# Substitutions in a nanobody against an ABM domain-containing protein

The surface this nanobody covers is mostly helical, with a neighbouring strand at one edge. It offers a hydrophobic stretch of methionine, leucine, phenylalanine and alanine side chains, interspersed with glutamates. It belongs to an ABM domain-containing protein from the fungal family Phaeosphaeriaceae, and the sequence shown may be just one domain of that protein.

Target: MAASATPQAAITTSVHVKVIVDPVNTAAFLAALKRAQTVVTALPESVSWELYHKPEAPGEFRYTENWNASLEWIMAAAAENEACQEYFATTEKMLIKPREMEVWTRMDGDGWVVLKE

Starting nanobody: QVQLVESGGGLVQPGGSLRLSCAASGFTISSSIMGWFRQDPGKEREFVAALSWNAGLAAYADSVKGRFTISRDNAKNTLYLQMNNPKPEDTAVYYCARRVKRGAVDDERAYDYWGQGTQVTVSS

Structure prediction before any mutation:
């Protein structure tokens, strides 16, 4: 049996966020988001974090937070984290429309999870 | 002074609908996680739903998922619980609560401020 050199990276909750900011606020938005990302990804329960954009649609972003934690825990942790609170308060006025936040459960098993080296 | 006042309770038929309101004063409702709890006489208080401070995420007890929806209106500083397809086991006094302490959003001990409650009775 091989030694356990790879940590177990269970993902129980995936939070998907879509934001559309006024393009003039892009730099300020990304700066605020980076500060929040830094604090979130320092948590042991955070497994991975990615940001996406559409070059043809300036100001439109999607980020994905994958967590080894329940939704209930994530909601509490975010509320208790001043950097998260500051991010939402600061960026609220930059948005063209309300954030779209969705919660998903990763389908484990049957080969649906493929991690490449 | 923080106050939470529930309203909208009453008698409802199974399969009908009812909307509870919680008017908040003394704080801005979007500054906190807000929750709904319920209690039958002689039983412990039970978690129903919680809404994140930014209204982006909501958690529900398994017994109400798909039937109840938590929401709010920031302009009215009011939290709502939409109860669709209620069942006799949903009969309880419903409480609105504001989370202030640390702890899981479904743990009543994380909530410091509570309303007086509103009775919901689902006829059998």
């Amino acid at each position: 049996m091989a030694a356990s050199a790879t940590p177990q990276a269970a993902i129980t909750t995936s939070v998907h966020v879509k934001v559309i900011v006024d393009p003039v606020n892009t730099a300020a938005f990304l700066a605020a988001l980076k500060r929040a990302q830094t604090v979130v990804t320092a948590l042991p329960e955070s497994v991975s974090w990615e940001l996406y954009h559409k070059p043809e649609a300036p100001g439109e972003f999607r980020y994905t937070e994958n967590w080894n934690a329940s939704l209930e825990w994530i909601m509490a942790a975010a509320a208790e984290n001043e950097a998260c609170q500051e991010y939402f308060a600061t960026t609220e006025k930059m948005l063209i429309k309300p954030r779209e936040m969705e919660v998903w459960t990763r389908m484990d098993g049957d080969g649906w999870v493929v991690l490449k080296e | 002074q923080v106050q939470l006042v529930e309203s909208g309770g009453g008698l409802v038929q199974p399969g009908g609908s009812l909307r509870l309101s919680c008017a908040a004063s003394g704080f801005t409702i979007s500054s906190s996680i807000m929750g709904w709890f319920r209690q039958d006489p002689g039983k412990e208080r039970e978690f129903v739903a919680a809404l994140s401070w930014n209204a982006g995420l909501a958690a529900y007890a398994d017994s109400v998922k798909g039937r109840f929806t938590i929401s709010r209106d920031n302009a009215k500083n009011t939290l709502y619980l939409q109860m669709n397809n209620p069942k006799p086991e949903d009969t309880a006094v419903y409480y609105c609560a504001r989370r202030v302490k640390r702890g899981a959003v479904d743990d009543e001990r994380a909530y410091d401020y509570w309303g007086q409650g509103t009775q919901v009775t689902v006829s059998s």

Residues are numbered sequentially along each chain, without an antibody numbering scheme. Every interface here is a computer model, and every effect on binding is predicted from such models, not measured.

In the starting complex, the nanobody's Ile33 in CDR1 rests against target Ala79. From CDR2, Trp53 spans target Ala78, Ala79, Gln85 and Phe88, while Leu57 and Ala59 flank target Met75. From CDR3, Arg99 and Arg102 both form salt bridges with target Glu80, and Val105 and Asp106 lie against target Glu72.

Each candidate is built from, and compared with, the incumbent, meaning the best design so far.

## p.Asn54Ala/p.Val105Ala

What p.Asn54Ala/p.Val105Ala is predicted to do to binding, relative to the starting design, is reduce it sharply. Binder Asn54 normally leans on target Phe88, and Val105 covers target Glu72, Met75 and Ala76. With both trimmed to a methyl group, the model finds no reliable placement for the nanobody. Losing surface in two loops at once is a plausible cause, but neither substitution can be singled out. The starting design remains the incumbent.

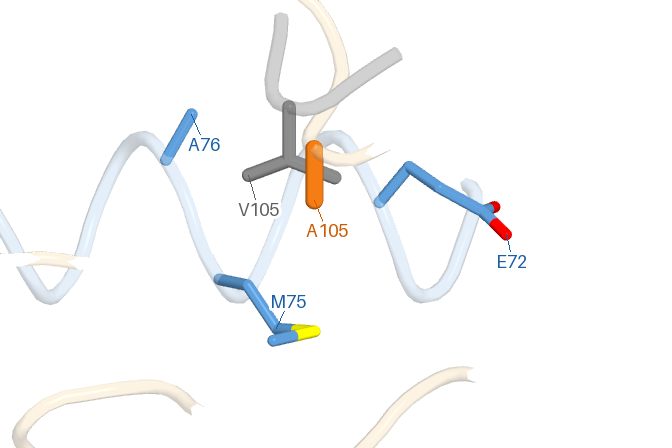
The p.Val105Ala substitution beside target Glu72, Met75 and Ala76, with the old side chain gray, the new one orange and the target's residues blue. Dashes in these pictures mark polar contacts in a single prediction; only those that persist from model to model count as bonds in the text.

## p.Ala50Ser

In the p.Ala50Ser variant, predicted recognition of the target is far poorer. Binder Ala50, in CDR2, only grazes target Met75, yet adding a hydroxyl leaves no convincing complex. A polar group may be costly next to a methionine that offers it little hydrogen bonding, although so light a contact hardly explains so large an effect. Ala50 stays.

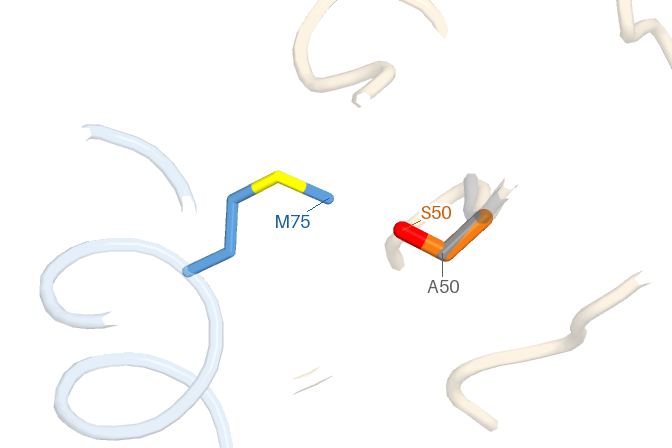
The p.Ala50Ser variant laid onto the earlier design's pose, near target Met75.

## p.Ala59Phe

The p.Ala59Phe variant is expected to leave this binder much less able to bind the target. The methyl of binder Ala59 sits against target Leu71, Glu72 and Met75, and with phenylalanine there the model cannot dock the nanobody with any assurance. The neighbourhood is largely hydrophobic, so I suspect size is the problem: the helix probably lies too close to admit a ring. The substitution is dropped.

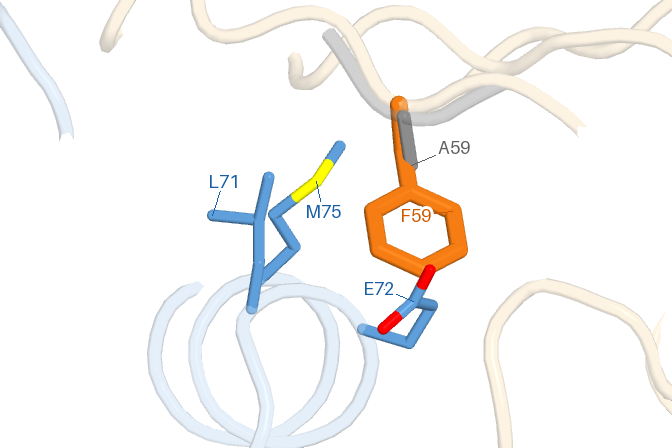
The p.Ala59Phe variant laid onto the earlier design's pose, with target Leu71, Glu72 and Met75.

## p.Ala104Pro

The substitution p.Ala104Pro makes predicted binding stronger. Binder Ala104, in CDR3, merely brushes target Ala76, whereas the proline settles against target Glu72. Next door, binder Val105 gains a main-chain hydrogen bond to the main chain of Glu72. Proline restricts backbone rotation, so it may hold the loop in a shape that suits this bond. This candidate becomes the incumbent.

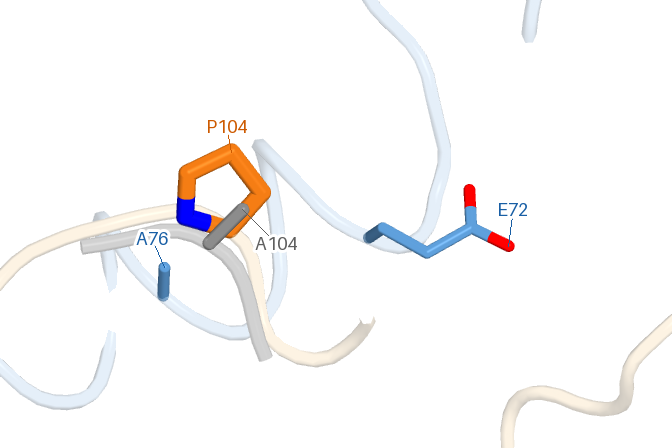
The p.Ala104Pro substitution with target Glu72 and Ala76.

## p.Arg102Gly/p.Val105Ala

By the model's reckoning, the p.Arg102Gly/p.Val105Ala variant is a stronger binder than the incumbent. Binder Arg102 gives up its salt bridge to target Glu80, and the glycine hydrogen-bonds to that residue through its backbone instead. Binder Ala105 loses the valine's contact with target Ala76 but keeps Glu72, Met75 and the main-chain hydrogen bond. Elsewhere, binder Ile33 now reaches target Met75 and Leu57 reaches target Leu71.

Smaller side chains may let the nanobody seat more snugly, though the credit cannot be divided between them. Alanine at 105 is evidently acceptable here, which casts some suspicion on p.Asn54Ala in the first candidate, but that design also lacked Pro104 and Gly102. Both substitutions are carried forward.

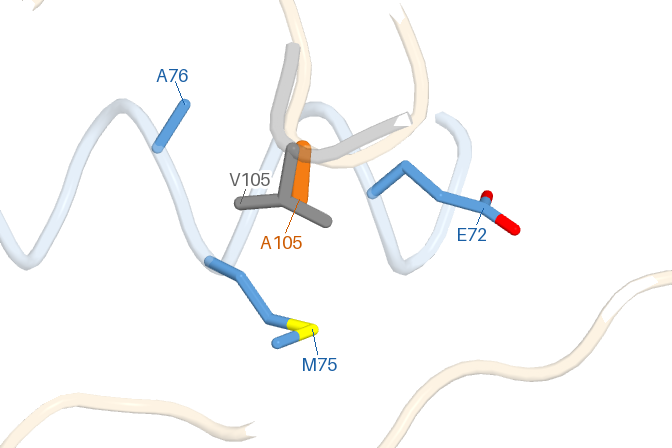
The p.Val105Ala substitution with target Glu72, Met75 and Ala76.

## p.Ser52Leu/p.Arg99His/p.Asp106Asn

What p.Ser52Leu/p.Arg99His/p.Asp106Asn does to modelled binding is reduce it drastically. In the incumbent, binder Ser52 in CDR2 skims target Met75, Arg99 lies on target Ala76 and pairs with Glu80, and Asp106 sits close to the like-charged target Glu72. Asparagine should relieve that repulsion, but histidine is shorter than arginine and mostly uncharged, making it a poor partner for Glu80. No dependable complex emerges to separate these effects from that of the leucine, and the incumbent stands.

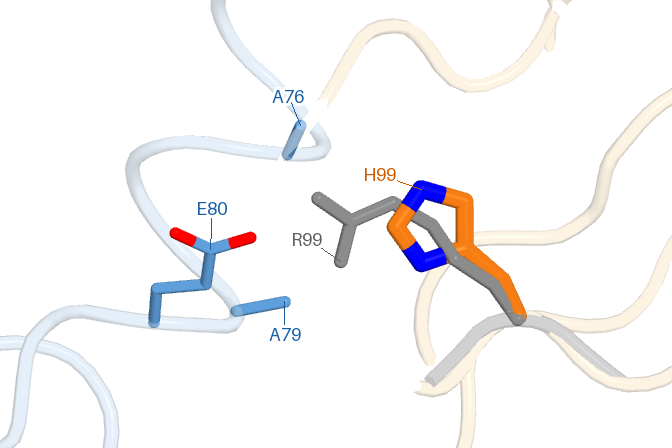
The p.Arg99His substitution, with the variant laid onto the earlier design's pose beside target Ala76, Ala79 and Glu80.

## p.Ser52Leu

In the p.Ser52Leu variant, recognition of the target is computed to be far poorer. Swapping the lightly engaged serine for leucine beside target Met75 is enough to leave the docking uncertain, so the previous result need not reflect positions 99 or 106. Leucine suits methionine chemically, but perhaps the loops, as arranged in this design, cannot accommodate it. This candidate is set aside.

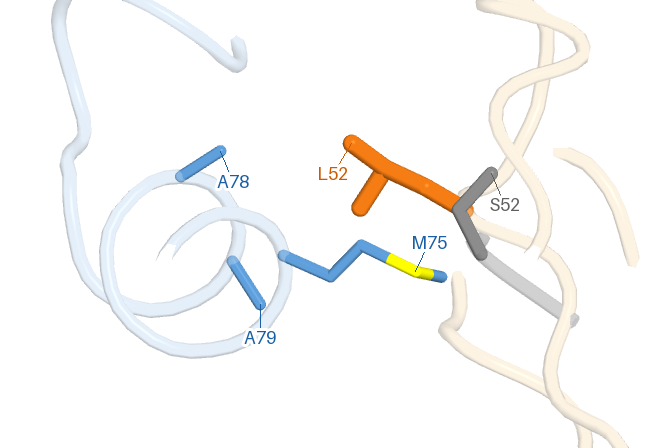
The p.Ser52Leu substitution with target Met75, Ala78 and Ala79.

## p.Ile29Pro/p.Ser52Leu/p.Glu108Val

The p.Ile29Pro/p.Ser52Leu/p.Glu108Val variant is predicted to leave this binder better able to bind the target. Binder Leu52 now nestles against target Met75 and Ala79, and the contacts around it reorganise. Binder Trp53 lets go of target Ala78, Ala79 and Gln85. In exchange, binder Ser31 meets Gln85, Asn54 hydrogen-bonds to it, and Ala55 comes against target Phe88.

Neither position 29 in CDR1 nor position 108 in CDR3 makes a lasting target contact, before or after. Since the leucine alone does badly, one or both of these substitutions must matter, presumably by altering loop conformation so that it fits. The contacts do not say which. All three enter the incumbent.

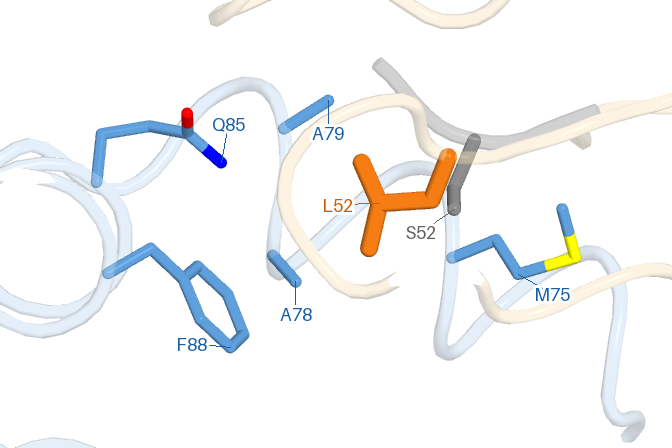
The p.Ser52Leu substitution with target Met75, Ala78, Ala79, Gln85 and Phe88.

## p.Ala59Gly

The substitution p.Ala59Gly makes predicted binding essentially no different. Without its methyl, binder position 59 keeps only faint contact with target Leu71, Glu72 and Met75. Set beside the phenylalanine result, this suggests that staying small here matters more than the packing alanine provides. With nothing gained, Ala59 is retained.

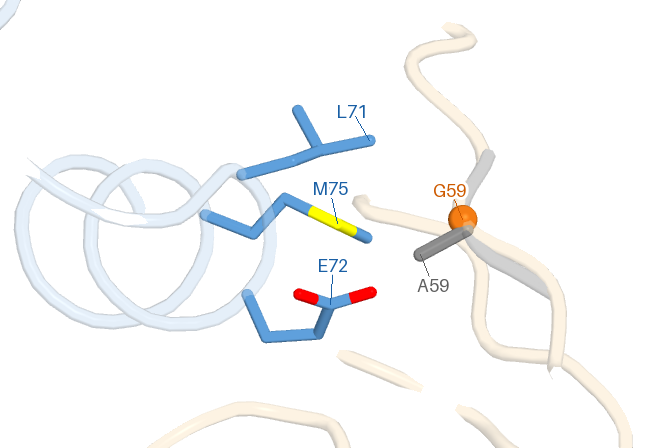
The p.Ala59Gly substitution with target Leu71, Glu72 and Met75.

## p.Ser30Thr/p.Ser31Thr

By the model's reckoning, the p.Ser30Thr/p.Ser31Thr variant is about as good a binder as the incumbent. In CDR1, Thr30 grazes target Gln85 just as the serine does, while Thr31 trades firmer contact with Gln85 for glancing contacts with it and target Ala79. The added methyls seem to find nothing to fill at this edge of the interface, and both serines stay.

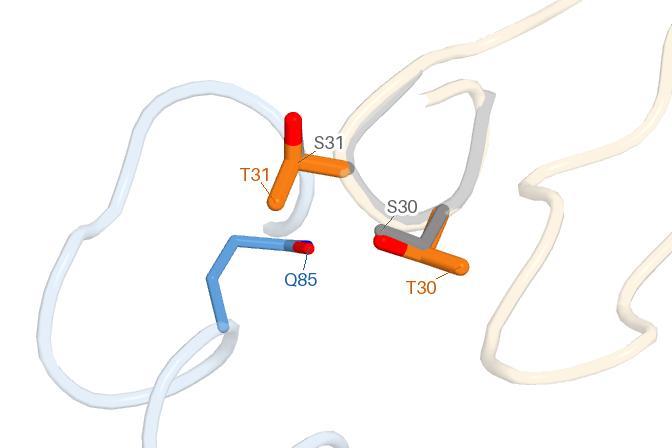
The p.Ser30Thr and p.Ser31Thr substitutions beside target Gln85.

## p.Ser31Lys

What p.Ser31Lys is expected to do to binding is essentially nothing. Like threonine, binder Lys31 only brushes target Ala79 and Gln85, and its charge finds no acidic partner. Serine's closer contact with Gln85 therefore appears dispensable. The incumbent is unchanged.

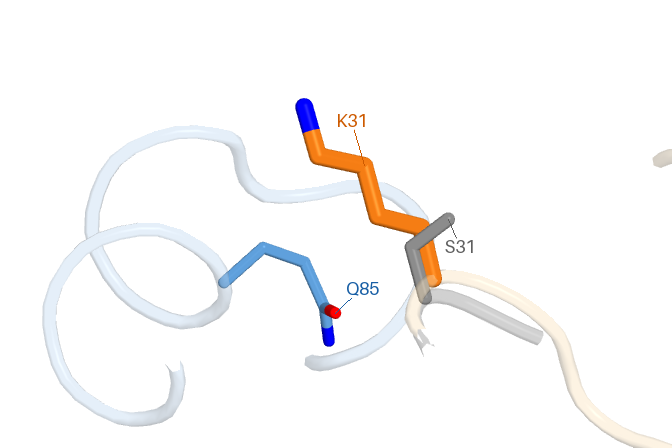
The p.Ser31Lys substitution beside target Gln85.

## p.Leu57Arg/p.Lys101Ile

In the p.Leu57Arg/p.Lys101Ile variant, modelled recognition of the target is much poorer. In the incumbent, binder Leu57 occupies a hydrophobic patch made by target Leu71, Met75 and Met101, and binder Lys101 lies against target Glu80. The candidate puts a charge into that patch and removes a positive charge from beside the glutamate. Either mismatch could explain why no credible complex forms in the model, and neither substitution is kept.

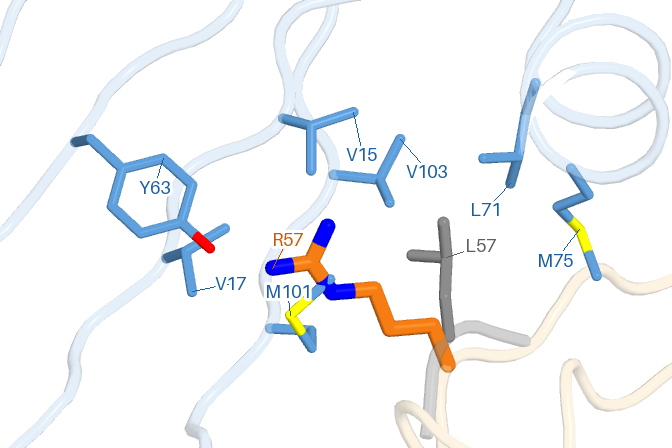
The p.Leu57Arg substitution, with the variant laid onto the earlier design's pose among target residues including Leu71, Met75 and Met101.

## p.Ser30Arg/p.Gly56Asn/p.Gly103Phe

The p.Ser30Arg/p.Gly56Asn/p.Gly103Phe variant is predicted to leave this binder about as able to bind the target as before. Binder Arg30 reaches out to form a salt bridge with target Glu92, and Pro104 picks up target Trp73. Against that, binder Asn56 loses the glycine's marginal contact with target Met101, and Ser31 slips off target Gln85. Binder Phe103 makes no more of target Ala76 than glycine does.

The gains and losses may cancel, or may all be small, since an exposed salt bridge competes with water and often adds little. The incumbent holds.

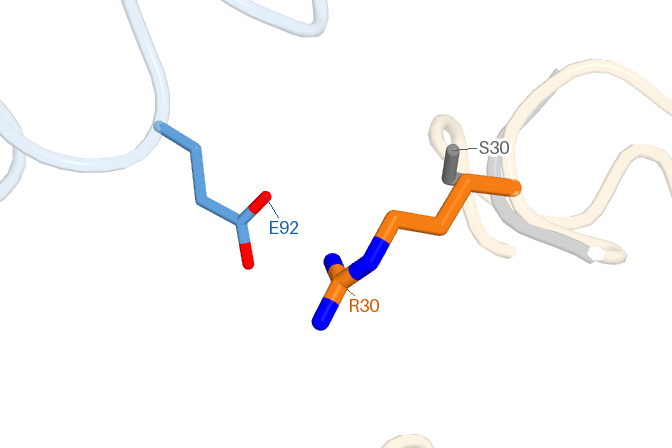
The p.Ser30Arg substitution with target Glu92.

## p.Ala59Leu/p.Arg99Asp/p.Asp106Arg

The combination p.Ala59Leu/p.Arg99Asp/p.Asp106Arg makes computed binding far weaker. Binder Leu59 contacts the same target residues as alanine: Leu71, Glu72 and Met75. Binder Asp99 loses both target Ala76 and the salt bridge to Glu80. Arg106 removes the like-charge pairing with target Glu72, but makes a backbone hydrogen bond to it and no salt bridge. Meanwhile, binder Ala105 loses its packing against Glu72 and Met75, and its main-chain-to-main-chain bond gives way to a different backbone hydrogen bond with Glu72.

Reversing the charge that faces Glu80 is an obvious suspect, but extra bulk at 59 or 106 could also be displacing CDR3. None of the three is adopted.

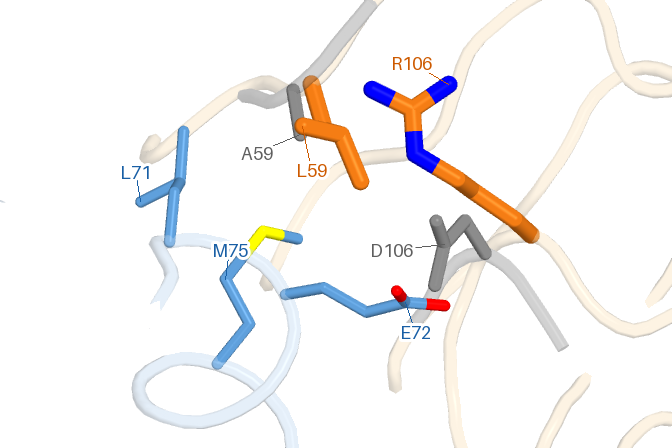
The p.Ala59Leu and p.Asp106Arg substitutions with target Leu71, Glu72 and Met75.

## p.Gly103Arg

By the model's reckoning, the p.Gly103Arg variant binds about as well as the incumbent. Binder position 103 stays in only fleeting contact with target Ala76, as it does with phenylalanine. A side chain here probably points toward solvent, so Gly103 remains.

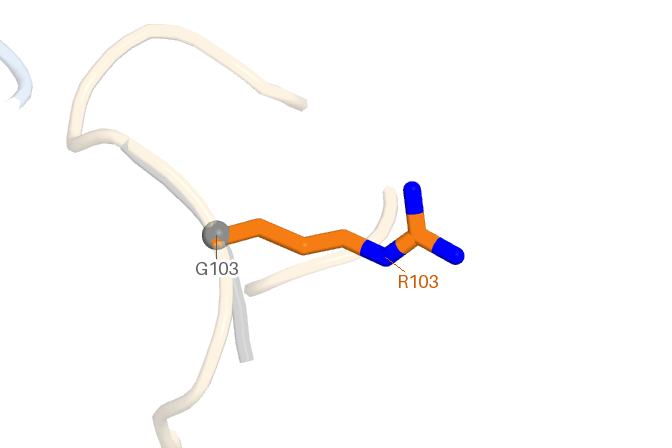
The p.Gly103Arg substitution, with no target residue close enough to be drawn.

## The resulting design and what the target wants

The best design overall is p.Ile29Pro/p.Ser52Leu/p.Arg102Gly/p.Ala104Pro/p.Val105Ala/p.Glu108Val. It is predicted to bind far better than the starting nanobody, and its interface is modelled with confidence.

Final nanobody: QVQLVESGGGLVQPGGSLRLSCAASGFTPSSSIMGWFRQDPGKEREFVAALLWNAGLAAYADSVKGRFTISRDNAKNTLYLQMNNPKPEDTAVYYCARRVKGGPADDVRAYDYWGQGTQVTVSS

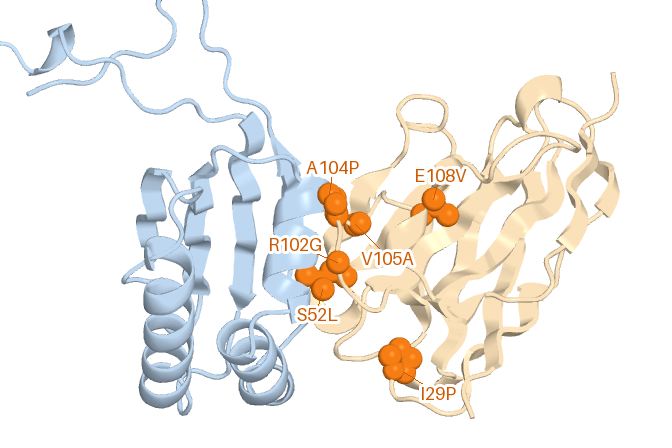
The whole final complex, with the target pale blue, the binder pale orange and the side chains that differ from the start as orange spheres.

The predictions favor a closely fitted hydrophobic surface around target Met75, supplied by binder Ile33, Leu52, Leu57, Ala59 and Ala105. Position 57 looks best left aliphatic, position 59 small and position 50 as alanine. Leu52 is favored only in the company of Pro29 and Val108, which were not tested separately. Toward target Gln85 and Phe88, the favored design keeps Asn54 for its hydrogen bond and packing, with Ala55 alongside.

In CDR3, the models favor backbone contacts: Pro104 with a main-chain bond from position 105 to target Glu72, and Gly102 bonding to target Glu80. Arg99 and Lys101 provide positive charge beside Glu80 and are worth keeping, although each was replaced only in combination. Binder Asp106 remains near Glu72 despite their like charges, and no tested candidate shows a benefit from changing it.

Positions 30, 31, 56 and 103 tolerate the substitutions tried but offer no predicted gain. What the predictions advise against is an aromatic ring at 59, a hydroxyl at 50, leucine at 52 on its own and, more tentatively, charge in the patch around target Met75 or an acidic side chain facing target Glu80.